Designing a nanobody against an SRPBCC family protein

The target is an SRPBCC family protein from an Acholeplasmataceae bacterium, and the sequence shown may be just one domain of it.

Target sequence: MKYQCAVVIDAAIEKVTASFLEIMIMSRTLAPGSETVFSYNLGDREVVMKETIESCDLPGELVVIYEIDGVWNRCVNRFTEEDGKVVFTIESEFVFADDPPVNEENFRNKTQKQMEDFKALVEGNL

The binder is a 125-residue nanobody, numbered sequentially along its chain rather than by an antibody scheme.

Starting nanobody: EVQLVESGGGLVEAGGSLRLSCVASGLNFRTYLMAWFRQVPGQEREFVSHIQILFDRIYYADSVKGRFTISRDNAKNAMYLQMNELKPDDTAVYYCAAARPGSRMATSSEEFDFWGQGTQVTVSS

Backbone model:
């Protein structure tokens, strides 16, 4: 399953990428292969998640892999300057071990919501 | 004025459980990094757990992993700490703390801006 989400952020790319690392990335280091294990709240239950840095070419791109039991997710995070603002995109790929029934719209809406919340924090609107 | 109020401390035998609560006023819990710390007299405050509420990311100190669970109720502006399999070494004053957004990996007390008054937890052997 693959999808893309985007938001436009009214801030300098240096602030956007620094905030992204401080808020959205658990790893303290960005070297390829860096792994961080943490817990994630799925609403009614908590799961153990592993974050792996695949590649880092900031401020332009950060590629991160997230894994929980039976779910693999690759996120390509891109930041592009346009008209004094930042276009932030995530290309997300999911692979499920057991091929369960999935609603792509739900996954895309959750990703978009997280990106809108990040935008609001960076712009000081939360 | 920001206020954090802990409750739920008490005396419990080893192997027992307690649930701590932290209720906030004067801040929107949802946009903060909320944490539990603990302190034994004569020692520095020790990190226990934190929750980045907006993005649902949780981190535990190694000493409490698998025994303690942090949670929240956004409608009540409240955070909780469920403490299971308690040990005498868990005896401490437990503090609720808050840091501004952008502090997702904060585990040091100096990184937190707001503090509660604490609630005593005593685990007897």
């Amino acid at each position: 399953m693959k999808y893309q989400c985007a938001v436009v952020i009214d801030a300098a790319i240096e602030k956007v990428t620094a905030s992204f690392l401080e808020i959205m990335i658990m790893s303290r280091t960005l070297a390829p292969g860096s792994e961080t294990v943490f817990s994630y709240n799925l609403g009614d239950r908590e799961v153990v998640m592993k974050e792996t840095i695949e590649s880092c070419d900031l401020p332009g791109e950060l590629v991160v892999i997230y894994e929980i039991d039976g779910v693999w997710n690759r996120c390509v995070n891109r930041f592009t300057e346009e008209d004094g603002k930042v276009v932030f995109t995530i290309e997300s790929e999911f692979v499920f071990a057991d091929d369960p029934p999935v609603n792509e719209e739900n996954f895309r809406n959750k990703t978009q919501k997280q990106m809108e919340d990040f935008k609001a924090l960076v712009e000081g609107n939360l | 004025e920001v206020q954090l109020v802990e409750s739920g401390g008490g005396l419990v035998e080893a192997g027992g459980s307690l649930r701590l609560s932290c209720v906030a006023s004067g801040l929107n819990f949802r946009t903060y990094l909320m944490a539990w710390f603990r302190q034994v007299p004569g020692q520095e405050r020790e990190f226990v757990s934190h929750i980045q509420i907006l993005f649902d990311r949780i981190y535990y100190a190694d000493s409490v992993k698998g025994r303690f669970t942090i949670s929240r109720d956004n409608a009540k502006n409240a955070m909780y700490l469920q403490m299971n399999e308690l040990k005498p070494d868990d005896t401490a004053v437990y503090y609720c703390a808050a840091a501004r957004p952008g502090s997702r990996m904060a585990t040091s007390s100096e990184e937190f801006d707001f503090w509660g008054q604490g609630t005593q937890v005593t685990v007897s052997s």

The site on the target spans a helical stretch at L21 to M24, the following loop through R28, strands carrying F38 to N41 and E46, and a helix carrying Q114, D117 and L121. The nanobody approaches mainly with its CDR2 and CDR3 loops. All structures and binding effects here come from computation, not experiment.

1. What happens with F55D in CDR2 and R104M in CDR3? Predicted binding is much weaker, and both mutations are dropped. The binder's F55 had nestled among target I23, M24, Q114, D117, F118 and L121, while its R104 hydrogen-bonded to the target backbone at L21, E22, I25 and S27. The variant has no reliable binding pose. A carboxylate probably suits that largely greasy patch poorly, especially beside target D117, but the two effects cannot be separated.

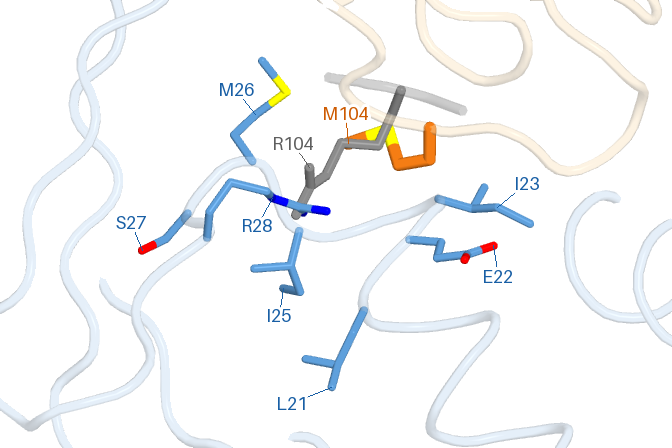
R104M near target L21 to I23 and I25 to R28, with the old side chain gray, the new one orange and target residues blue. Here and below, any dashes link polar atoms that lie close in one sampled model; the discussion ignores those that don't recur across predictions.

2. How does Q52M in CDR2 fare? It underperforms the starting design in silico, so glutamine stays. Its amide hydrogen-bonded to the backbone of target I23, whereas methionine only grazes target L121. Binder D56 also loses a hydrogen bond to target N41, although binder T107 gains one to target R28. The likely lesson is that a nonpolar side chain cannot replace a backbone's polar partner.

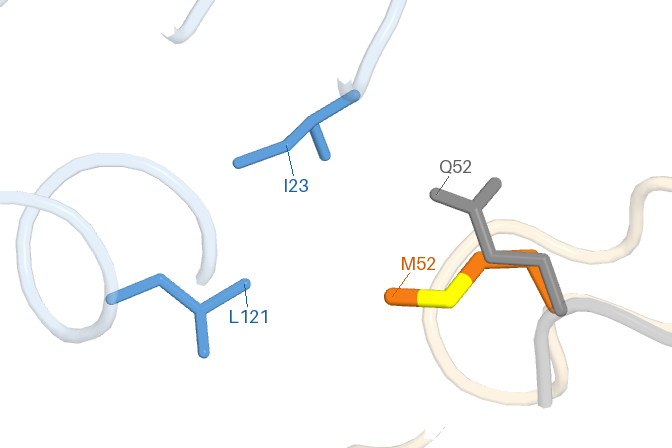
Q52M with target I23 and L121.

3. What about I58M in CDR2 together with G102N in CDR3? The modelled interface improves, and both mutations are carried forward. Methionine keeps isoleucine's backbone hydrogen bond with target S39 and its contact with S39 and E46, and also reaches Y40 and N41. Position 102 makes only glancing contact before and after. Elsewhere, binder Y59 settles against target F38, while binder R57 loses a salt bridge to target E51. A longer, flexible side chain plausibly covers the strand better, though neither mutation is tested alone.

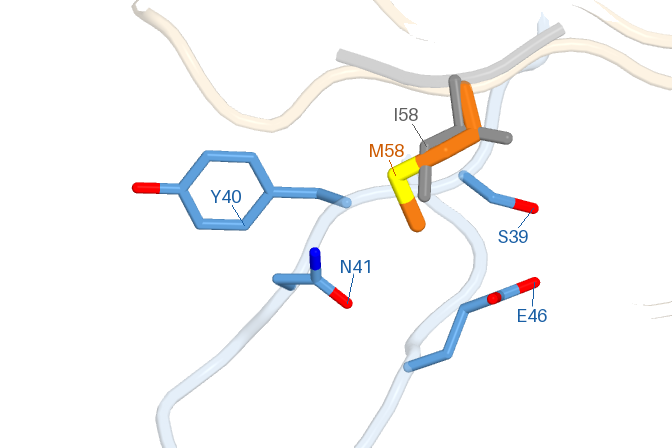
I58M with target S39, Y40, N41 and E46.

4. What follows from T31L in CDR1 and D56M in CDR2? The pair is predicted to be very harmful and is discarded. Binder T31 had rested against target L121 and L126, and binder D56 had hydrogen-bonded to target N41, including backbone to backbone. No dependable pose remains. Leucine might crowd its neighbors, or methionine might miss aspartate's polar interaction, but either explanation is a guess.

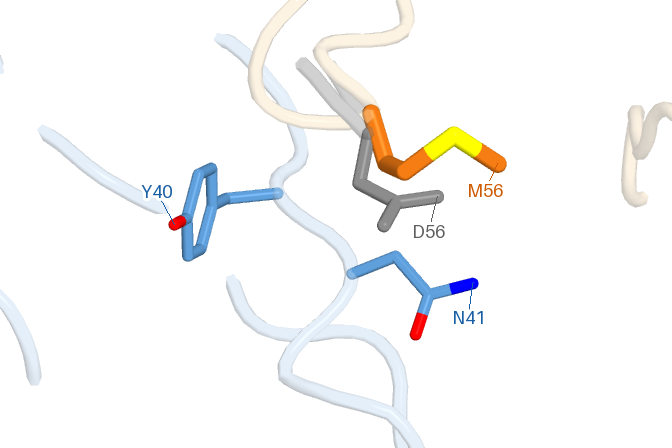
D56M with target Y40 and N41.

5. How do Y59R in CDR2 and R104G in CDR3 compare with the best design so far? They outperform it in silico, and both are kept. Where tyrosine lay against target F38, arginine lies against target M26 and hydrogen-bonds to its backbone. Glycine gives up the old arginine's packing on target E22, I25 and M26 and its bond to L21, but retains the backbone bond with E22. Binder S103 and R100 gain hydrogen bonds to the backbones of target E22 and L126, respectively. Removing one arginine may make room for the other beside M26, so the gain belongs to the pair.

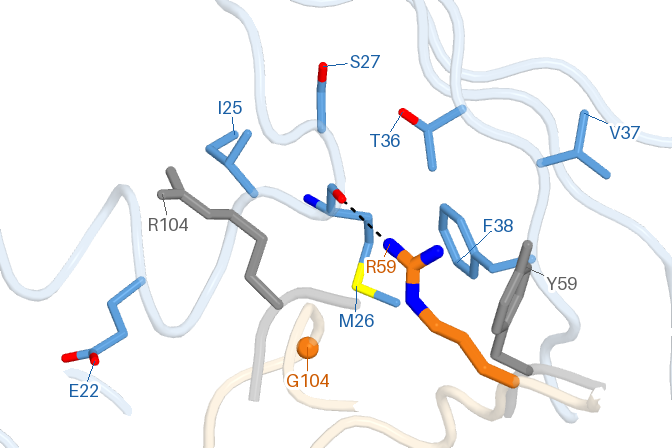
R104G and Y59R with target E22, I25 to S27 and T36 to F38.

6. What does R57L in CDR2 do? The modelled interface deteriorates sharply, and arginine is retained. It had stretched along target M26 and F38 and hydrogen-bonded to the backbone of M24; with leucine, no trustworthy pose emerges. Because this mutation stands alone, the loss can be assigned to it. The position seems to need both reach and a hydrogen-bond donor, and leucine supplies only a short, greasy surface.

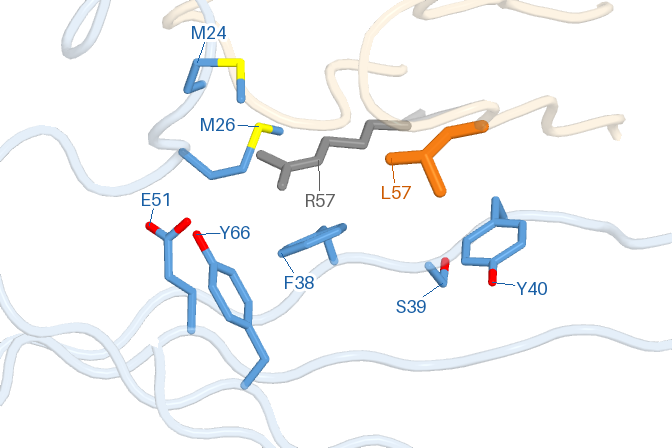
R57L with target M24, M26, F38 to Y40, E51 and Y66.

7. Where do F55V in CDR2 and M105Q in CDR3 lead? They lead to far weaker predicted binding, and neither is adopted. Valine keeps contact with target M24 but loses the ring's hold on I23, Q114, D117 and L121. Glutamine preserves methionine's contacts with target M26 and R28 and adds a hydrogen bond to the M26 backbone. Binder R100 and S103 lose their hydrogen bonds. The underfilled patch around position 55 is the likelier cause, though that is an inference.

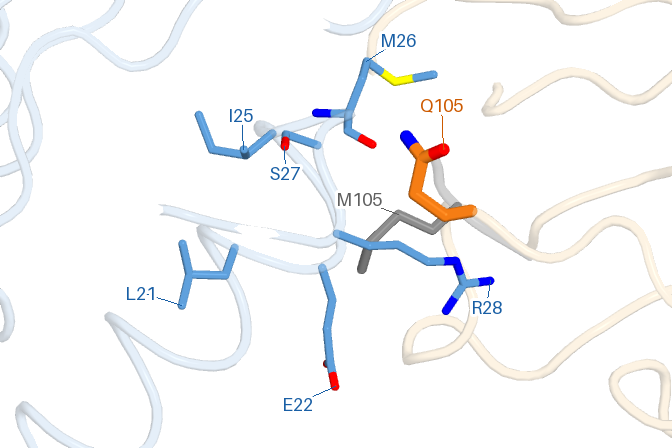
M105Q with target L21, E22 and I25 to R28.

8. What is the effect of F55Y and M58Q, both in CDR2? This design badly underperforms in silico and is set aside. It has no convincing pose to replace binder F55's fit between the target's helices or binder M58's along the strand at S39 to N41. Both mutations roughly preserve size while adding polarity, which may be costly where side chains are buried. Either could be responsible.

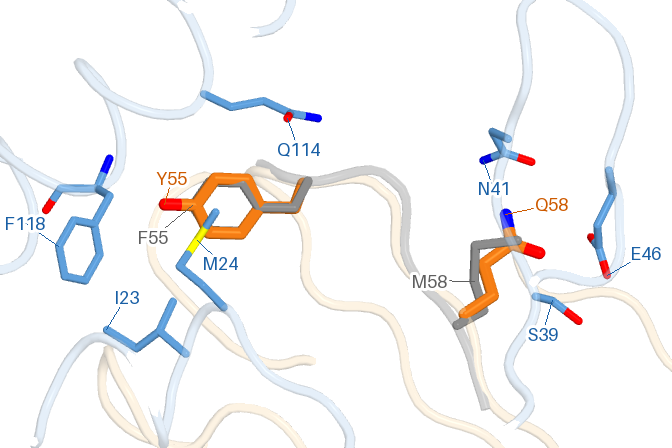
F55Y and M58Q, overlaid on the earlier design's pose, with target I23, M24, S39, N41, E46, Q114 and F118.

9. And F55H in CDR2 with R100F in CDR3? Predicted binding is again much weaker, so the best design so far stands. The variant cannot be placed with confidence. Histidine offers a smaller, more polar ring to the patch around target M24 and L121, and phenylalanine cannot make the side-chain hydrogen bond that binder R100 offered the target L126 backbone. Both are plausible costs.

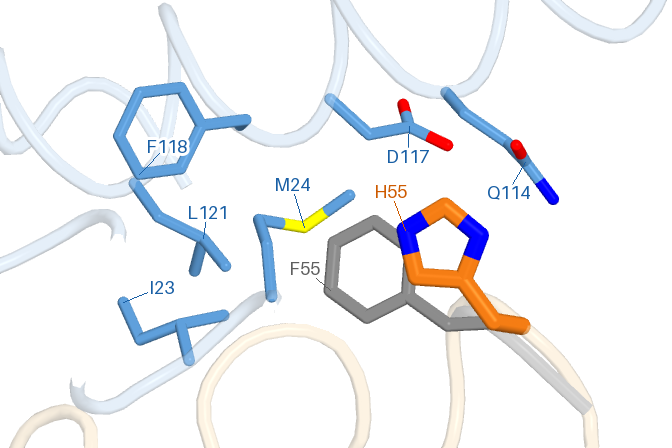
F55H, overlaid on the earlier design's pose, with target I23, M24, Q114, D117, F118 and L121.

10. What changes with N102H in CDR3? It is predicted to be harmful, and asparagine remains. Both side chains merely brush target E22 and I23, and the only contact lost is a distant one, between binder D56 and target Y40. The contacts do not really explain this result.

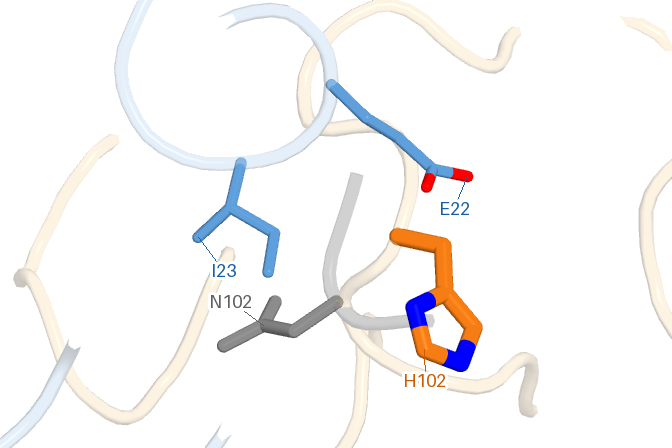
N102H with target E22 and I23.

11. How does the design respond to D56Y in CDR2 and G104F in CDR3? The modelled interface deteriorates, and the mutations are not kept. Tyrosine maintains aspartate's backbone bond with target N41 but loses contact with Y40. Phenylalanine trades glycine's backbone bond with target E22 for packing against M26 and F38, while binder R59 loses its hold on M26. The new ring may displace that arginine, which would fit the idea that positions 59 and 104 compete for space.

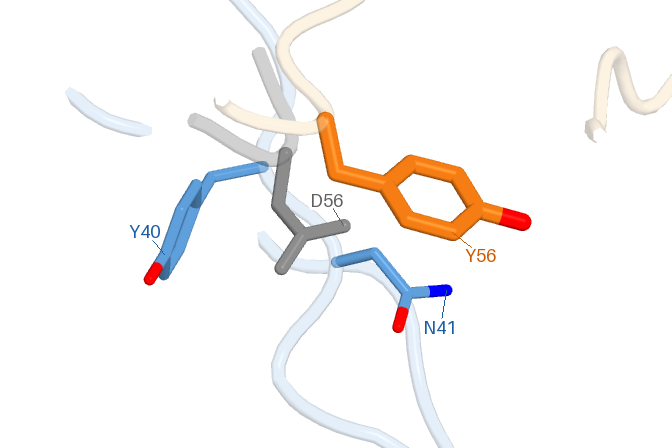
D56Y with target Y40 and N41.

12. What comes of R59T in CDR2 and R100D in CDR3? Together they are predicted to be severely harmful, and both arginines stay. These had hydrogen-bonded to the backbones of target M26 and L126, respectively, and the variant finds no credible pose. Threonine is probably too short to bridge the gap, and aspartate could be repelled by the target's terminal carboxylate at L126. Their separate contributions are unknown.

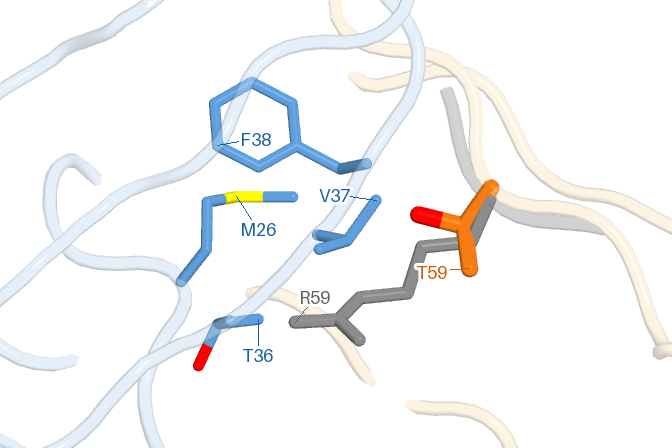
R59T, overlaid on the earlier design's pose, with target M26 and T36 to F38.

13. What if R59L in CDR2 is paired with S103N in CDR3? The design underperforms in silico by a wide margin and is left behind. Leucine loses arginine's grip on target M26 and just skims V37. Asparagine loses serine's hydrogen bond to the target E22 backbone, only grazing E22 and R28. A salt bridge appears between binder R30 and target D117, but apparently cannot offset the loosening along the target's backbone.

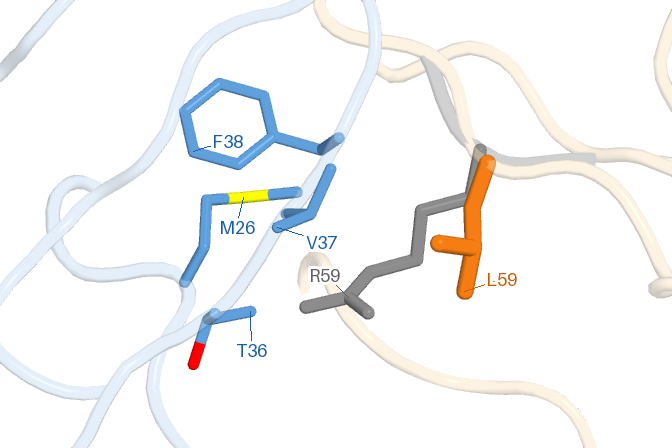
R59L with target M26 and T36 to F38.

14. How does D56Y fare alongside R59F, both in CDR2? Predicted binding is far weaker, and neither mutation goes forward. This time tyrosine loses the backbone bond with target N41 and makes only faint contact with the strand. Phenylalanine leaves target M26 and scarcely reaches V37 and F38. Binder R57 regains its salt bridge with target E51, but binder Q52 loses its bond to target I23. The scattered changes suggest that CDR2 has shifted as a whole.

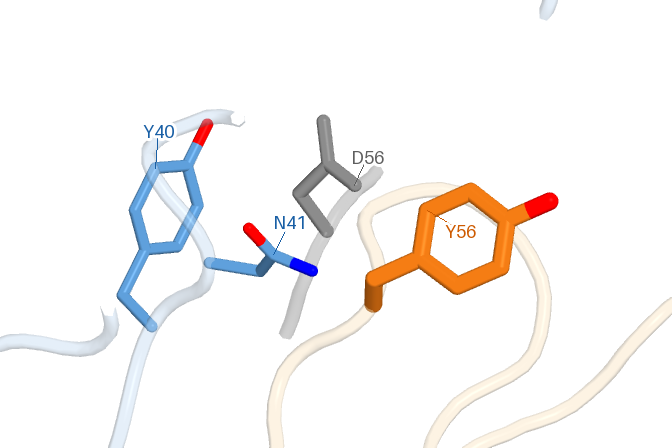
D56Y with target Y40 and N41.

15. What does P101T in CDR3 bring? It is predicted to be helpful and is carried forward. Threonine rests against target E22 just as proline did, and binder R100 loses its hydrogen bond to target L126, so that bond appears dispensable. The contacts do not account for the gain; releasing proline's backbone constraint may let the loop settle more comfortably.

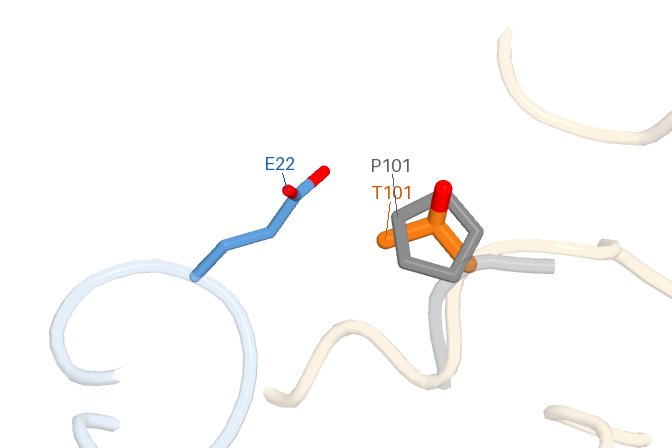
P101T with target E22.

The best design overall carries I58M, Y59R, P101T, G102N and R104G. It greatly outperforms the start in silico, and its interface is modelled with confidence.

Final nanobody: EVQLVESGGGLVEAGGSLRLSCVASGLNFRTYLMAWFRQVPGQEREFVSHIQILFDRMRYADSVKGRFTISRDNAKNAMYLQMNELKPDDTAVYYCAAARTNSGMATSSEEFDFWGQGTQVTVSS

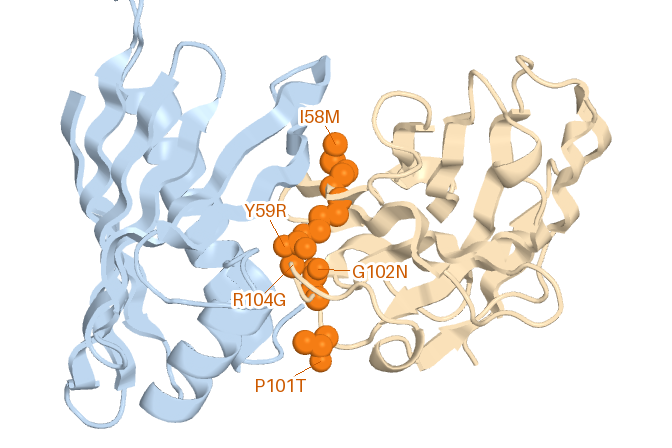
The final complex, with the target pale blue, the binder pale orange and side chains that differ from the start as orange spheres.

What does this target want from a binder? The predictions favor a CDR2 that combines hydrophobic packing with hydrogen bonds to the target's backbone. The clearest evidence is for arginine at binder position 57, reaching target M24, and glutamine at 52, reaching target I23. Phenylalanine at 55 fills the patch between the helices; every smaller or more polar replacement does much worse, though always with a second mutation present. Along the target's S39 to N41 strand, the favored binder residues are aspartate at 56, which also pairs with target K110 in the final model, and methionine at 58.

Around target E22 to R28, the predictions favor binder R59 together with G104, supported by S103 and M105, with threonine over proline at 101 and asparagine over histidine at 102. They argue against bulky rings at 56 and 104, as combined here, and against exchanging the backbone-binding side chains at 52, 57 and 59 for nonpolar ones.